User: Here are a target, a ribbon-helix-helix domain-containing protein, and a nanobody designed against it.

Target: MRTQRKRSLSIAGHRTSVSLEEPFWTGLREIAAERNLPLTALIAEIDLARAEDNLSSALRLHVLAHYRAMAGRSA

Starting design: EVQLVESGGGLVQPGGSLTLSCAASGFTFSPYFMAWYRQAPGKKRELVAGIFTDGLTTYADSVKGRFTISRDNAKNSVYLQMNSLRAEDTAVYYCAAFIEDDDNDFILERYWGQGTLVTVSS

Here is the predicted structure of the unmutated complex.
Amino acid sequence: MRTQRKRSLSIAGHRTSVSLEEPFWTGLREIAAERNLPLTALIAEIDLARAEDNLSSALRLHVLAHYRAMAGRSA
Amino acid sequence: EVQLVESGGGLVQPGGSLTLSCAASGFTFSPYFMAWYRQAPGKKRELVAGIFTDGLTTYADSVKGRFTISRDNAKNSVYLQMNSLRAEDTAVYYCAAFIEDDDNDFILERYWGQGTLVTVSS
Repeated sequence: MRTQRKRSLSIAGHRTSVSLEEPFWTGLREIAAERNLPLTALIAEIDLARAEDNLSSALRLHVLAHYRAMAGRSA
Repeated sequence: EVQLVESGGGLVQPGGSLTLSCAASGFTFSPYFMAWYRQAPGKKRELVAGIFTDGLTTYADSVKGRFTISRDNAKNSVYLQMNSLRAEDTAVYYCAAFIEDDDNDFILERYWGQGTLVTVSS
């Protein structure tokens, strides 16, 4: 059974809903903790830097890239 | 309504020092993660330094050992001491505030100042 958790974010003065499967929320929280950032600041950084049109996709890709780098998959 | 006003930018020689200040106003105080970001011409805005209410800090690798962030919660102010400045530190520096609390599914606002220009002349 797949579980997604929606969150509403205010980005650049507009509300945006972000739906992610729970393991991605867990991954984002772990990344934020490692960088000594609150989740809100990490999401803002990813939003500012993203090349993707879809914020949910950018967040999933960020989590994936993080754990690939931890596994030694640099290239 | 939260307002952030940066000050302290200017022209400085390589190797020099500069202190940036950010004054927050217009809010009932709740815990905010305070941060400095910068944006050089043609580049994306990047995190420079951040500080939690309890004093825990984070720094970009490019500024570690040269920059120090601090906060004075009684004055609603955050500071960035910049030492050993380099030409690549030239940018507009922005103060930002983010709610630390990640309780449940409420809407989180983030706040930005208008920026202060720092120019390091080579």

How does the nanobody sit on the target?

Expert: All structures and outcomes here are computed predictions, not assay results. Numbering runs sequentially along each chain, without an antibody scheme.

The binder's Phe33 in CDR1 and Phe52 in CDR2 cover a target loop at Leu37 and Pro38, while other CDR2 residues meet target Arg35 and Asn36. In CDR3, Phe98 lies against the target helix at Thr40, Ala41 and Ala44, and Arg110 reaches target Ile11 and Ala44. Framework Trp112 rests on target Leu48.

User: How would p.Phe106Ile in the binder change the interaction with the target?

Expert: It likely wouldn't change it, according to the prediction. Phe106 in CDR3 only grazes target Ser8, and isoleucine leans on target Arg7 instead. The ring seems to contribute little here. The starting design remains the best design so far.

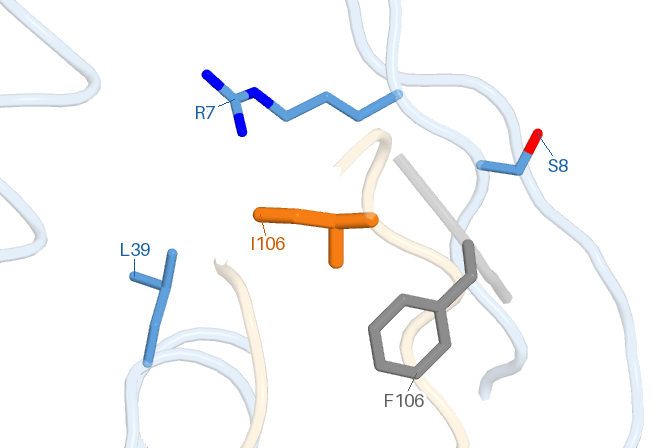
Close-up of p.Phe106Ile, with the old side chain gray, the new one orange and target Arg7, Ser8 and Leu39 blue. The close-ups each come from a single predicted structure, whose polar contacts are dashed; the text counts only contacts that most of the models share.

User: What happens to binding when the binder carries p.Phe29Leu + p.Asn104Asp?

Expert: Predicted binding improves. Position 29 in CDR1 has no steady target contact before or after. Asn104 in CDR3 merely brushes target Arg5 and Arg7, whereas aspartate forms a salt bridge with Arg5. That charge pairing is a plausible cause, though neither substitution is tested alone. Both carry forward.

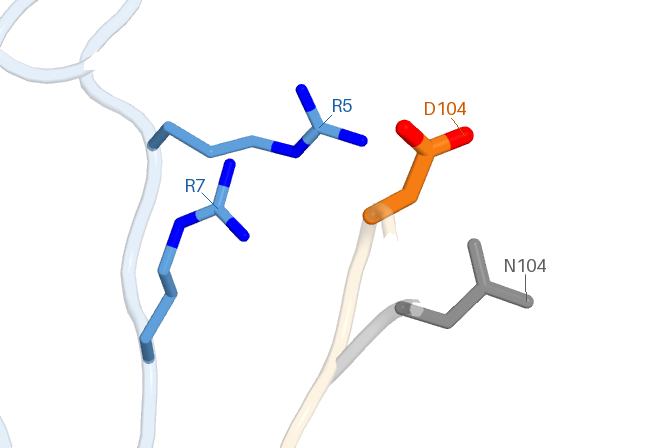
Close-up of p.Asn104Asp with target Arg5 and Arg7.

User: Describe the change in predicted affinity resulting from p.Phe33Leu + p.Ile99Val.

Expert: Predicted affinity falls sharply. Beforehand, binder Phe33 sits against target Leu37, Pro38 and Ala41, and the backbone of Ile99 in CDR3 hydrogen-bonds to target Thr40. The variant cannot be placed reliably, so its contacts are unknown. Leucine may cover that nonpolar patch poorly, but the two effects aren't separated.

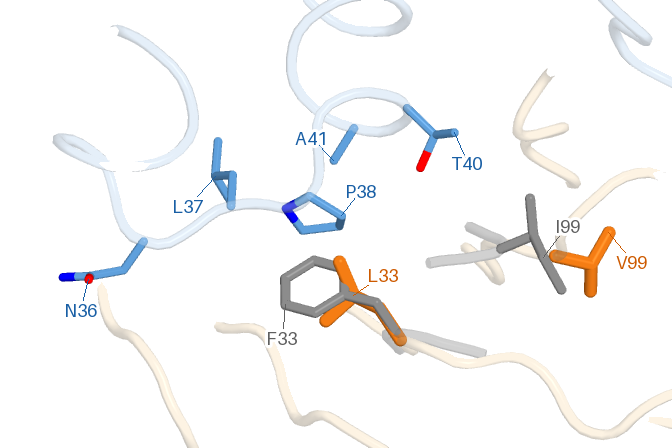
p.Phe33Leu + p.Ile99Val laid onto the earlier pose, with target Leu37, Pro38, Thr40 and Ala41.

User: Does the p.Phe33Arg + p.Arg110Asp variant represent an improvement in binding?

Expert: No, a large predicted regression, with no dependable pose. Binder position 33 puts a charge where the ring covered nonpolar surface. Binder Arg110, which pairs with target Asp47 in the best design so far, becomes an acid that could repel it. Either might be responsible.

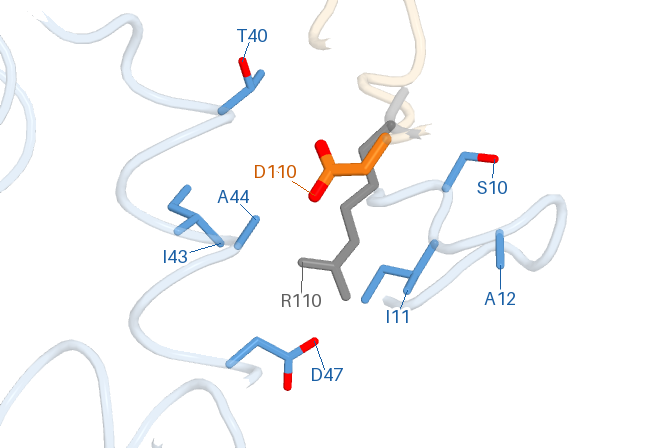
p.Arg110Asp laid onto the earlier pose, with target Ile11, Ala44 and Asp47.

User: Identify the impact of p.Ile99Leu on binding strength.

Expert: Computed binding strength is essentially unaffected. Both residues hydrogen-bond to target Thr40 through their backbone, which probably makes the side chain's branching unimportant. The best design so far stays as it is.

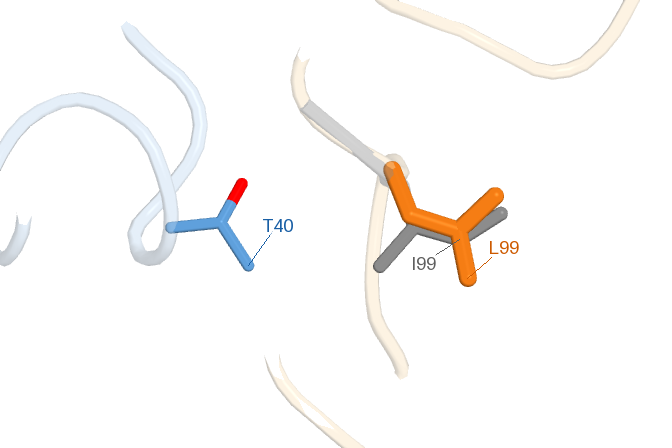
Close-up of p.Ile99Leu with target Thr40.

User: How's binding affected by p.Phe52Thr?

Expert: Negatively, in the prediction. The binder's Phe52 spans Asn36, Leu37 and Pro38 of the target loop. Threonine is smaller and more polar, and probably cannot cover the same surface, although the variant's placement is too uncertain to show this. Phenylalanine stays.

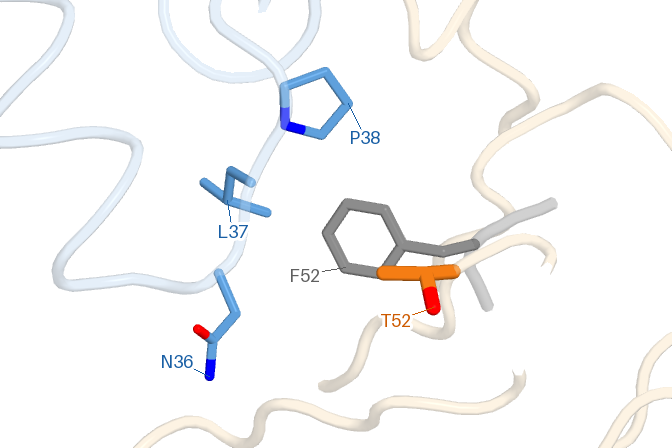
Close-up of p.Phe52Thr with target Asn36, Leu37 and Pro38.

User: How would p.Phe33Gly change the interaction?

Expert: It is predicted to weaken it greatly, and no reliable pose emerges. Glycine leaves no side chain to meet target Leu37, Pro38 and Ala41, and may also loosen CDR1. This step isolates binder position 33, and its result fits the leucine and arginine variants: the aromatic ring appears important.

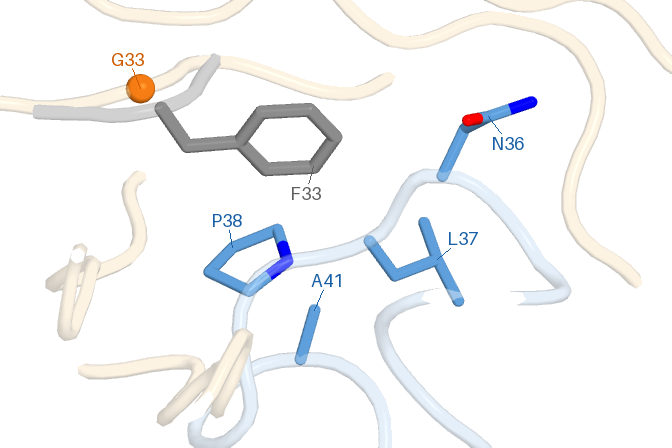
p.Phe33Gly laid onto the earlier pose, with target Leu37, Pro38 and Ala41.

User: What happens to binding with p.Thr58His + p.Phe98Gln?

Expert: Predicted binding deteriorates severely, leaving the pose unresolved. Thr58 in CDR2 only skims target Arg35 and Asn36, while binder Phe98 lies over target Thr40, Ala41 and Ala44. Polar glutamine may suit those alanines poorly, and histidine may crowd the target loop, but the blame can't be divided.

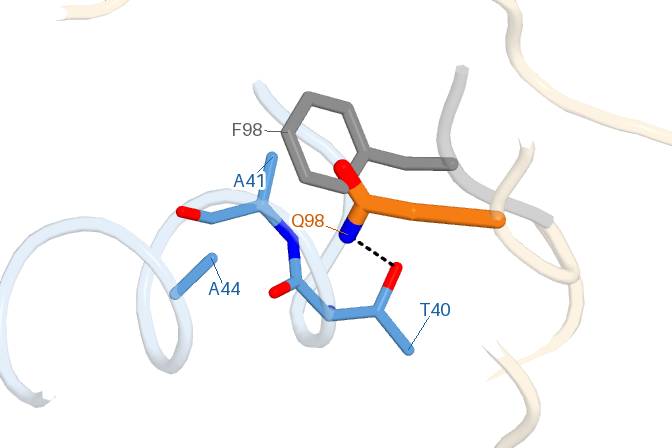
Close-up of p.Phe98Gln with target Thr40, Ala41 and Ala44.

User: Describe the change in predicted affinity from p.Phe98Asn + p.Arg110Leu.

Expert: Predicted affinity falls. The binder gives up both the Phe98 ring on the target helix and the Arg110 charge that pairs with target Asp47. Either loss could matter, and there is no trustworthy pose to show what the replacements do.

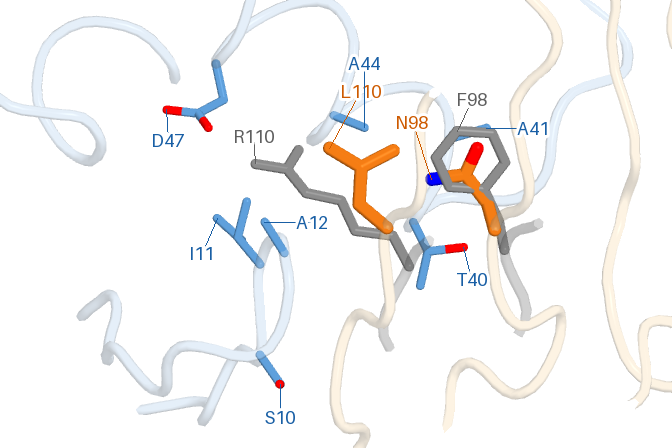
Close-up of p.Phe98Asn + p.Arg110Leu with target Ile11, Thr40, Ala41, Ala44 and Asp47.

User: Is p.Thr58Tyr + p.Asp103Gln an improvement?

Expert: No, a predicted regression, with the new contacts uncertain. Tyrosine adds bulk where binder Thr58 lightly meets target Arg35 and Asn36. Asp103 in CDR3 hydrogen-bonds through its backbone to target Arg7, and glutamine removes a negative charge near that arginine. This step cannot distinguish their effects.

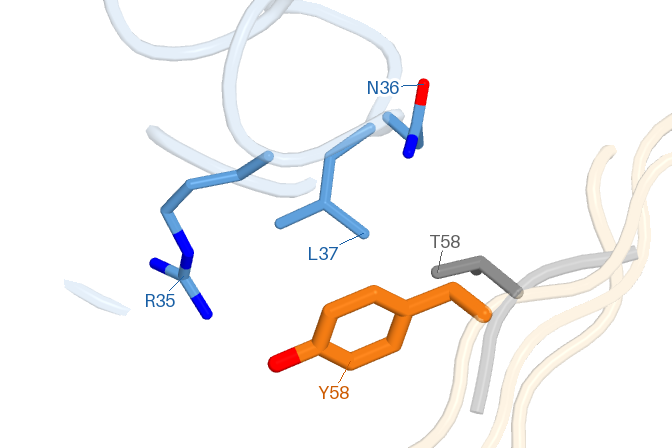
Close-up of p.Thr58Tyr with target Arg35, Asn36 and Leu37.

User: Identify the impact of p.Ile99Met on binding strength.

Expert: Modelled binding strength is about the same. Like leucine, methionine preserves the backbone hydrogen bond to target Thr40, suggesting that similarly sized nonpolar side chains are interchangeable here. It isn't adopted.

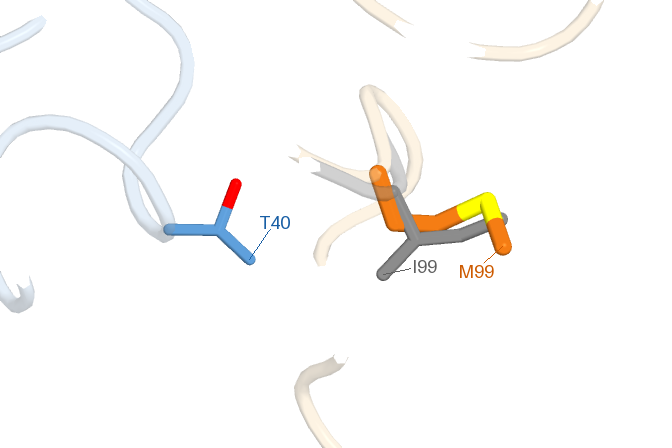
Close-up of p.Ile99Met with target Thr40.

User: How's binding affected by p.Leu108Phe?

Expert: It isn't, really, in the prediction. Leu108 in CDR3 touches target Leu9 and Thr40 and pairs its backbone with the target strand at Ser8 and Ser10. Phenylalanine keeps all that and reaches target Arg7, Trp25, Leu39 and Ile43 too. Binder Asp104 gains a salt bridge to target Arg29 but nears the like-charged Glu22. The added contacts bring no clear benefit, so leucine stays.

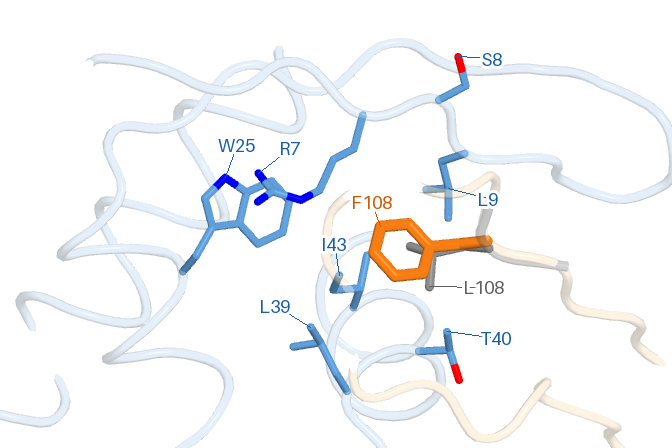
Close-up of p.Leu108Phe with target Leu9, Trp25, Leu39, Thr40 and Ile43.

User: How would p.Thr58Tyr alone change the interaction?

Expert: It is expected to weaken it greatly, and the variant has no reliable placement. Threonine hardly engages target Arg35 and Asn36, so crowding by the ring is a likelier cause than lost contact, consistent with the histidine variant. The contacts don't explain why the drop is milder alongside p.Asp103Gln.

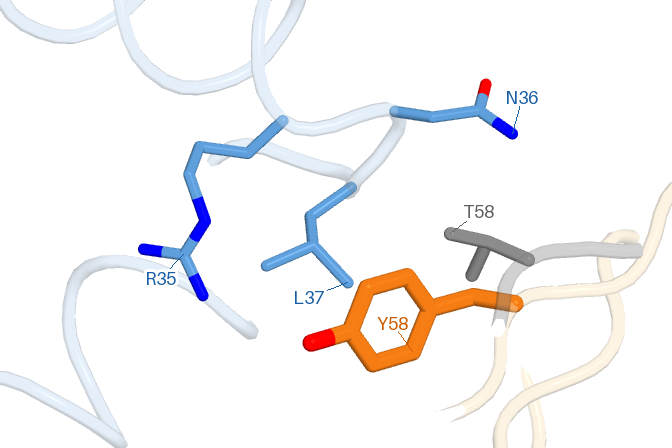
Close-up of p.Thr58Tyr beside target Arg35, Asn36 and Leu37.

User: What happens to binding when the binder carries p.Ile99Leu + p.Arg110Trp?

Expert: Predicted binding improves greatly. Binder Arg110 touches target Ile11 and Ala44 and forms a salt bridge with Asp47. Tryptophan gives up that bridge but spreads across Leu9 and Ile11 of the target strand and Thr40, Ile43, Ala44 and Asp47 of the helix, while its backbone pairs with target Ser10 and Ala12.

Binder Leu99 keeps the bond to target Thr40 and is neutral alone, so the gain probably comes from the broad indole ring filling a largely nonpolar site. Both substitutions carry forward.

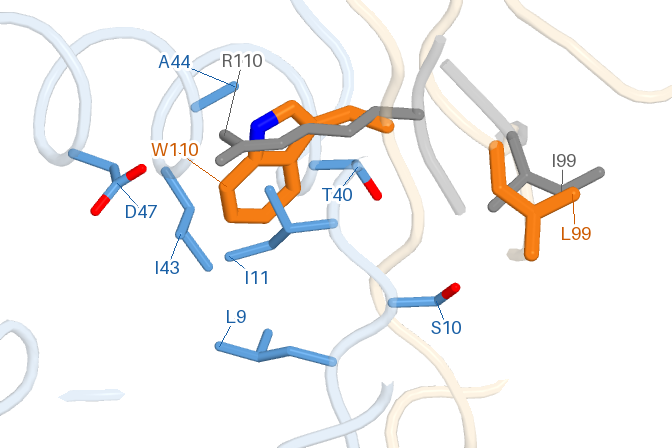
Close-up of p.Ile99Leu + p.Arg110Trp with target Leu9, Ile11, Thr40, Ile43, Ala44 and Asp47.

User: Describe the change in predicted affinity from p.Phe106Arg.

Expert: Predicted affinity rises. The backbone at binder position 106 trades a hydrogen bond with target Ser8 for one to target Arg7. Binder Asp101 gains a salt bridge to that same arginine, and binder Ile107 settles against target Leu9 and Ser10. The new side chain has no evident partner, so the benefit may come indirectly from CDR3 shifting. This becomes the best design so far.

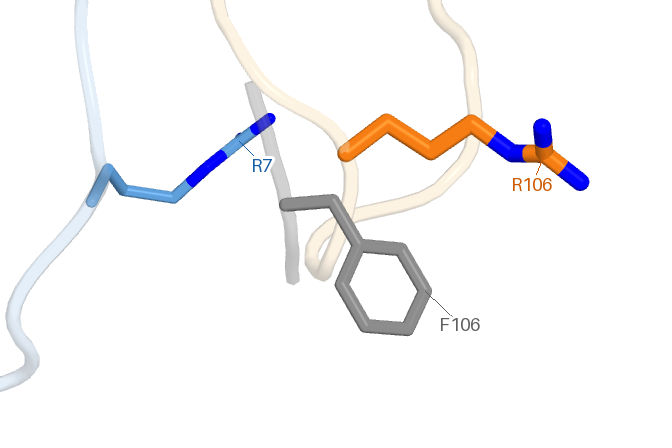
Close-up of p.Phe106Arg with target Arg7.

User: Does p.Thr58Pro + p.Asp101Ile represent an improvement?

Expert: No, a predicted regression. Proline meets target Asn36 more fully than threonine does, but Ile101 in CDR3 loses the salt bridge to target Arg7 and only grazes target Thr40. Binder Asp104 and Arg106 also lose their backbone bonds to Arg7, and Asp104 its bridge to target Arg29. Disruption of this polar network may explain the decline, though proline could contribute.

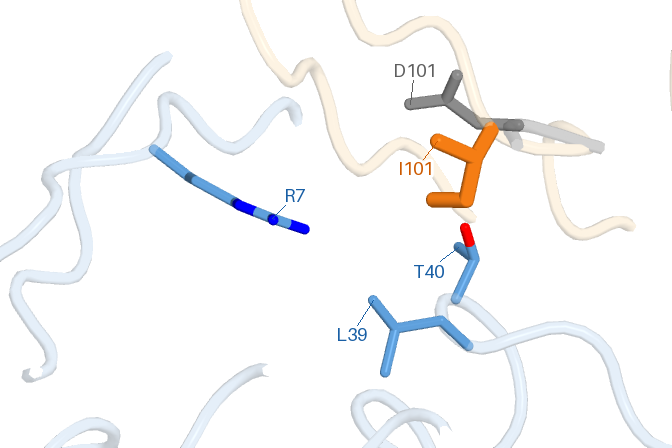
Close-up of p.Asp101Ile with target Arg7, Leu39 and Thr40.

User: Identify the impact of p.Ile107Glu + p.Trp110Asp on binding strength.

Expert: Predicted binding strength decreases steeply. Glu107 in CDR3 retains isoleucine's contacts with target Ser8, Leu9 and Ser10 and forms a salt bridge with target Arg15. Binder Asp110 loses all of tryptophan's packing, keeping only a backbone bond to target Ser10. The emptied nonpolar site looks the likelier cause, but neither substitution is isolated.

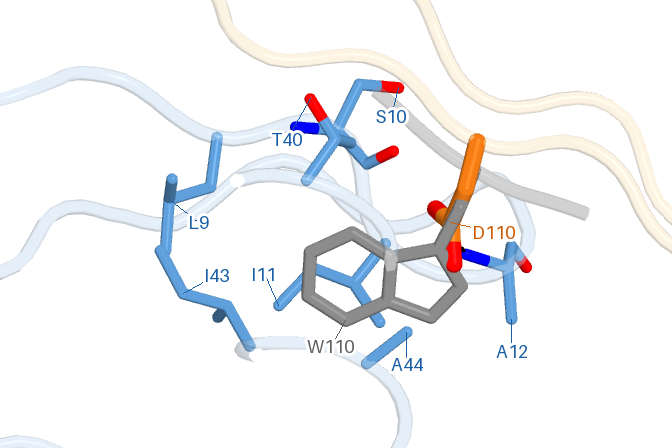
Close-up of p.Trp110Asp with target Leu9, Ser10, Ile11, Ile43 and Ala44.

User: How's binding affected by p.Arg106Trp + p.Ile107Thr?

Expert: Negatively, as modelled. Binder Trp106 exchanges a backbone bond for packing against target Arg7, Trp25 and Leu39, while Thr107 scarcely reaches the target strand that isoleucine covers. The salt bridges from binder Asp101 to target Arg7 and from binder Asp104 to target Arg29 also go. These losses apparently outweigh the new packing.

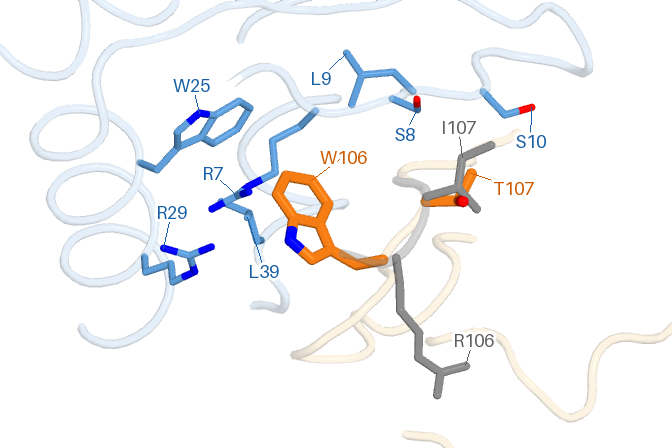
Close-up of p.Arg106Trp + p.Ile107Thr with target Arg7, Ser8, Ser10, Trp25 and Leu39.

User: How would p.Glu109Arg change the interaction?

Expert: It is predicted to weaken it. Either residue at this CDR3 position rests on target Ser10, so the contacts don't explain the result. Possibly a positive charge is unwelcome beside an arginine-rich target strand. Glutamate stays.

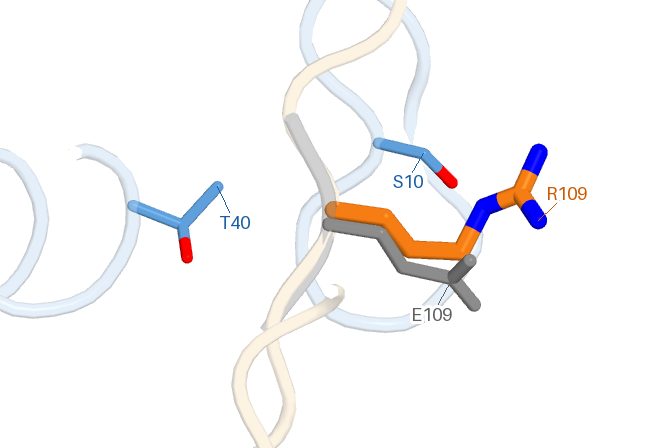
Close-up of p.Glu109Arg with target Ser10 and Thr40.

User: Which design is best overall?

Expert: The one carrying p.Phe29Leu + p.Ile99Leu + p.Asn104Asp + p.Phe106Arg + p.Arg110Trp. It is predicted to bind far better than the start, and its interface is modelled with confidence.

Final design: EVQLVESGGGLVQPGGSLTLSCAASGFTLSPYFMAWYRQAPGKKRELVAGIFTDGLTTYADSVKGRFTISRDNAKNSVYLQMNSLRAEDTAVYYCAAFLEDDDDDRILEWYWGQGTLVTVSS

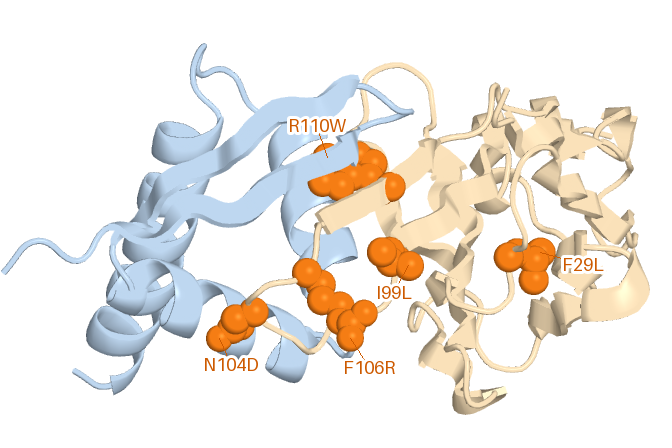
The whole final complex, with the target pale blue, the binder pale orange and side chains that differ from the start as orange spheres.

User: What does this target want from a binder?

Expert: The predictions favor aromatic cover for its nonpolar surfaces: binder Trp110 between the target's strand and helix, Phe33 and Phe52 over target Leu37 and Pro38, and probably Phe98 on the helix. They also favor a CDR3 that pairs its backbone with the target strand through positions 108 and 110, with nonpolar Ile107 alongside. Acidic residues at binder positions 101 and 104 appear to suit target Arg7 and Arg29, while arginine at binder position 106 and glutamate at 109 are preferred for less clear reasons.

Binder position 99 accepts isoleucine, leucine or methionine, and 108 takes leucine or phenylalanine. The predictions argue against a bulky ring at 58, a charge reversal at 109, and small, polar or charged replacements for the aromatics at 33, 52, 98 and 110.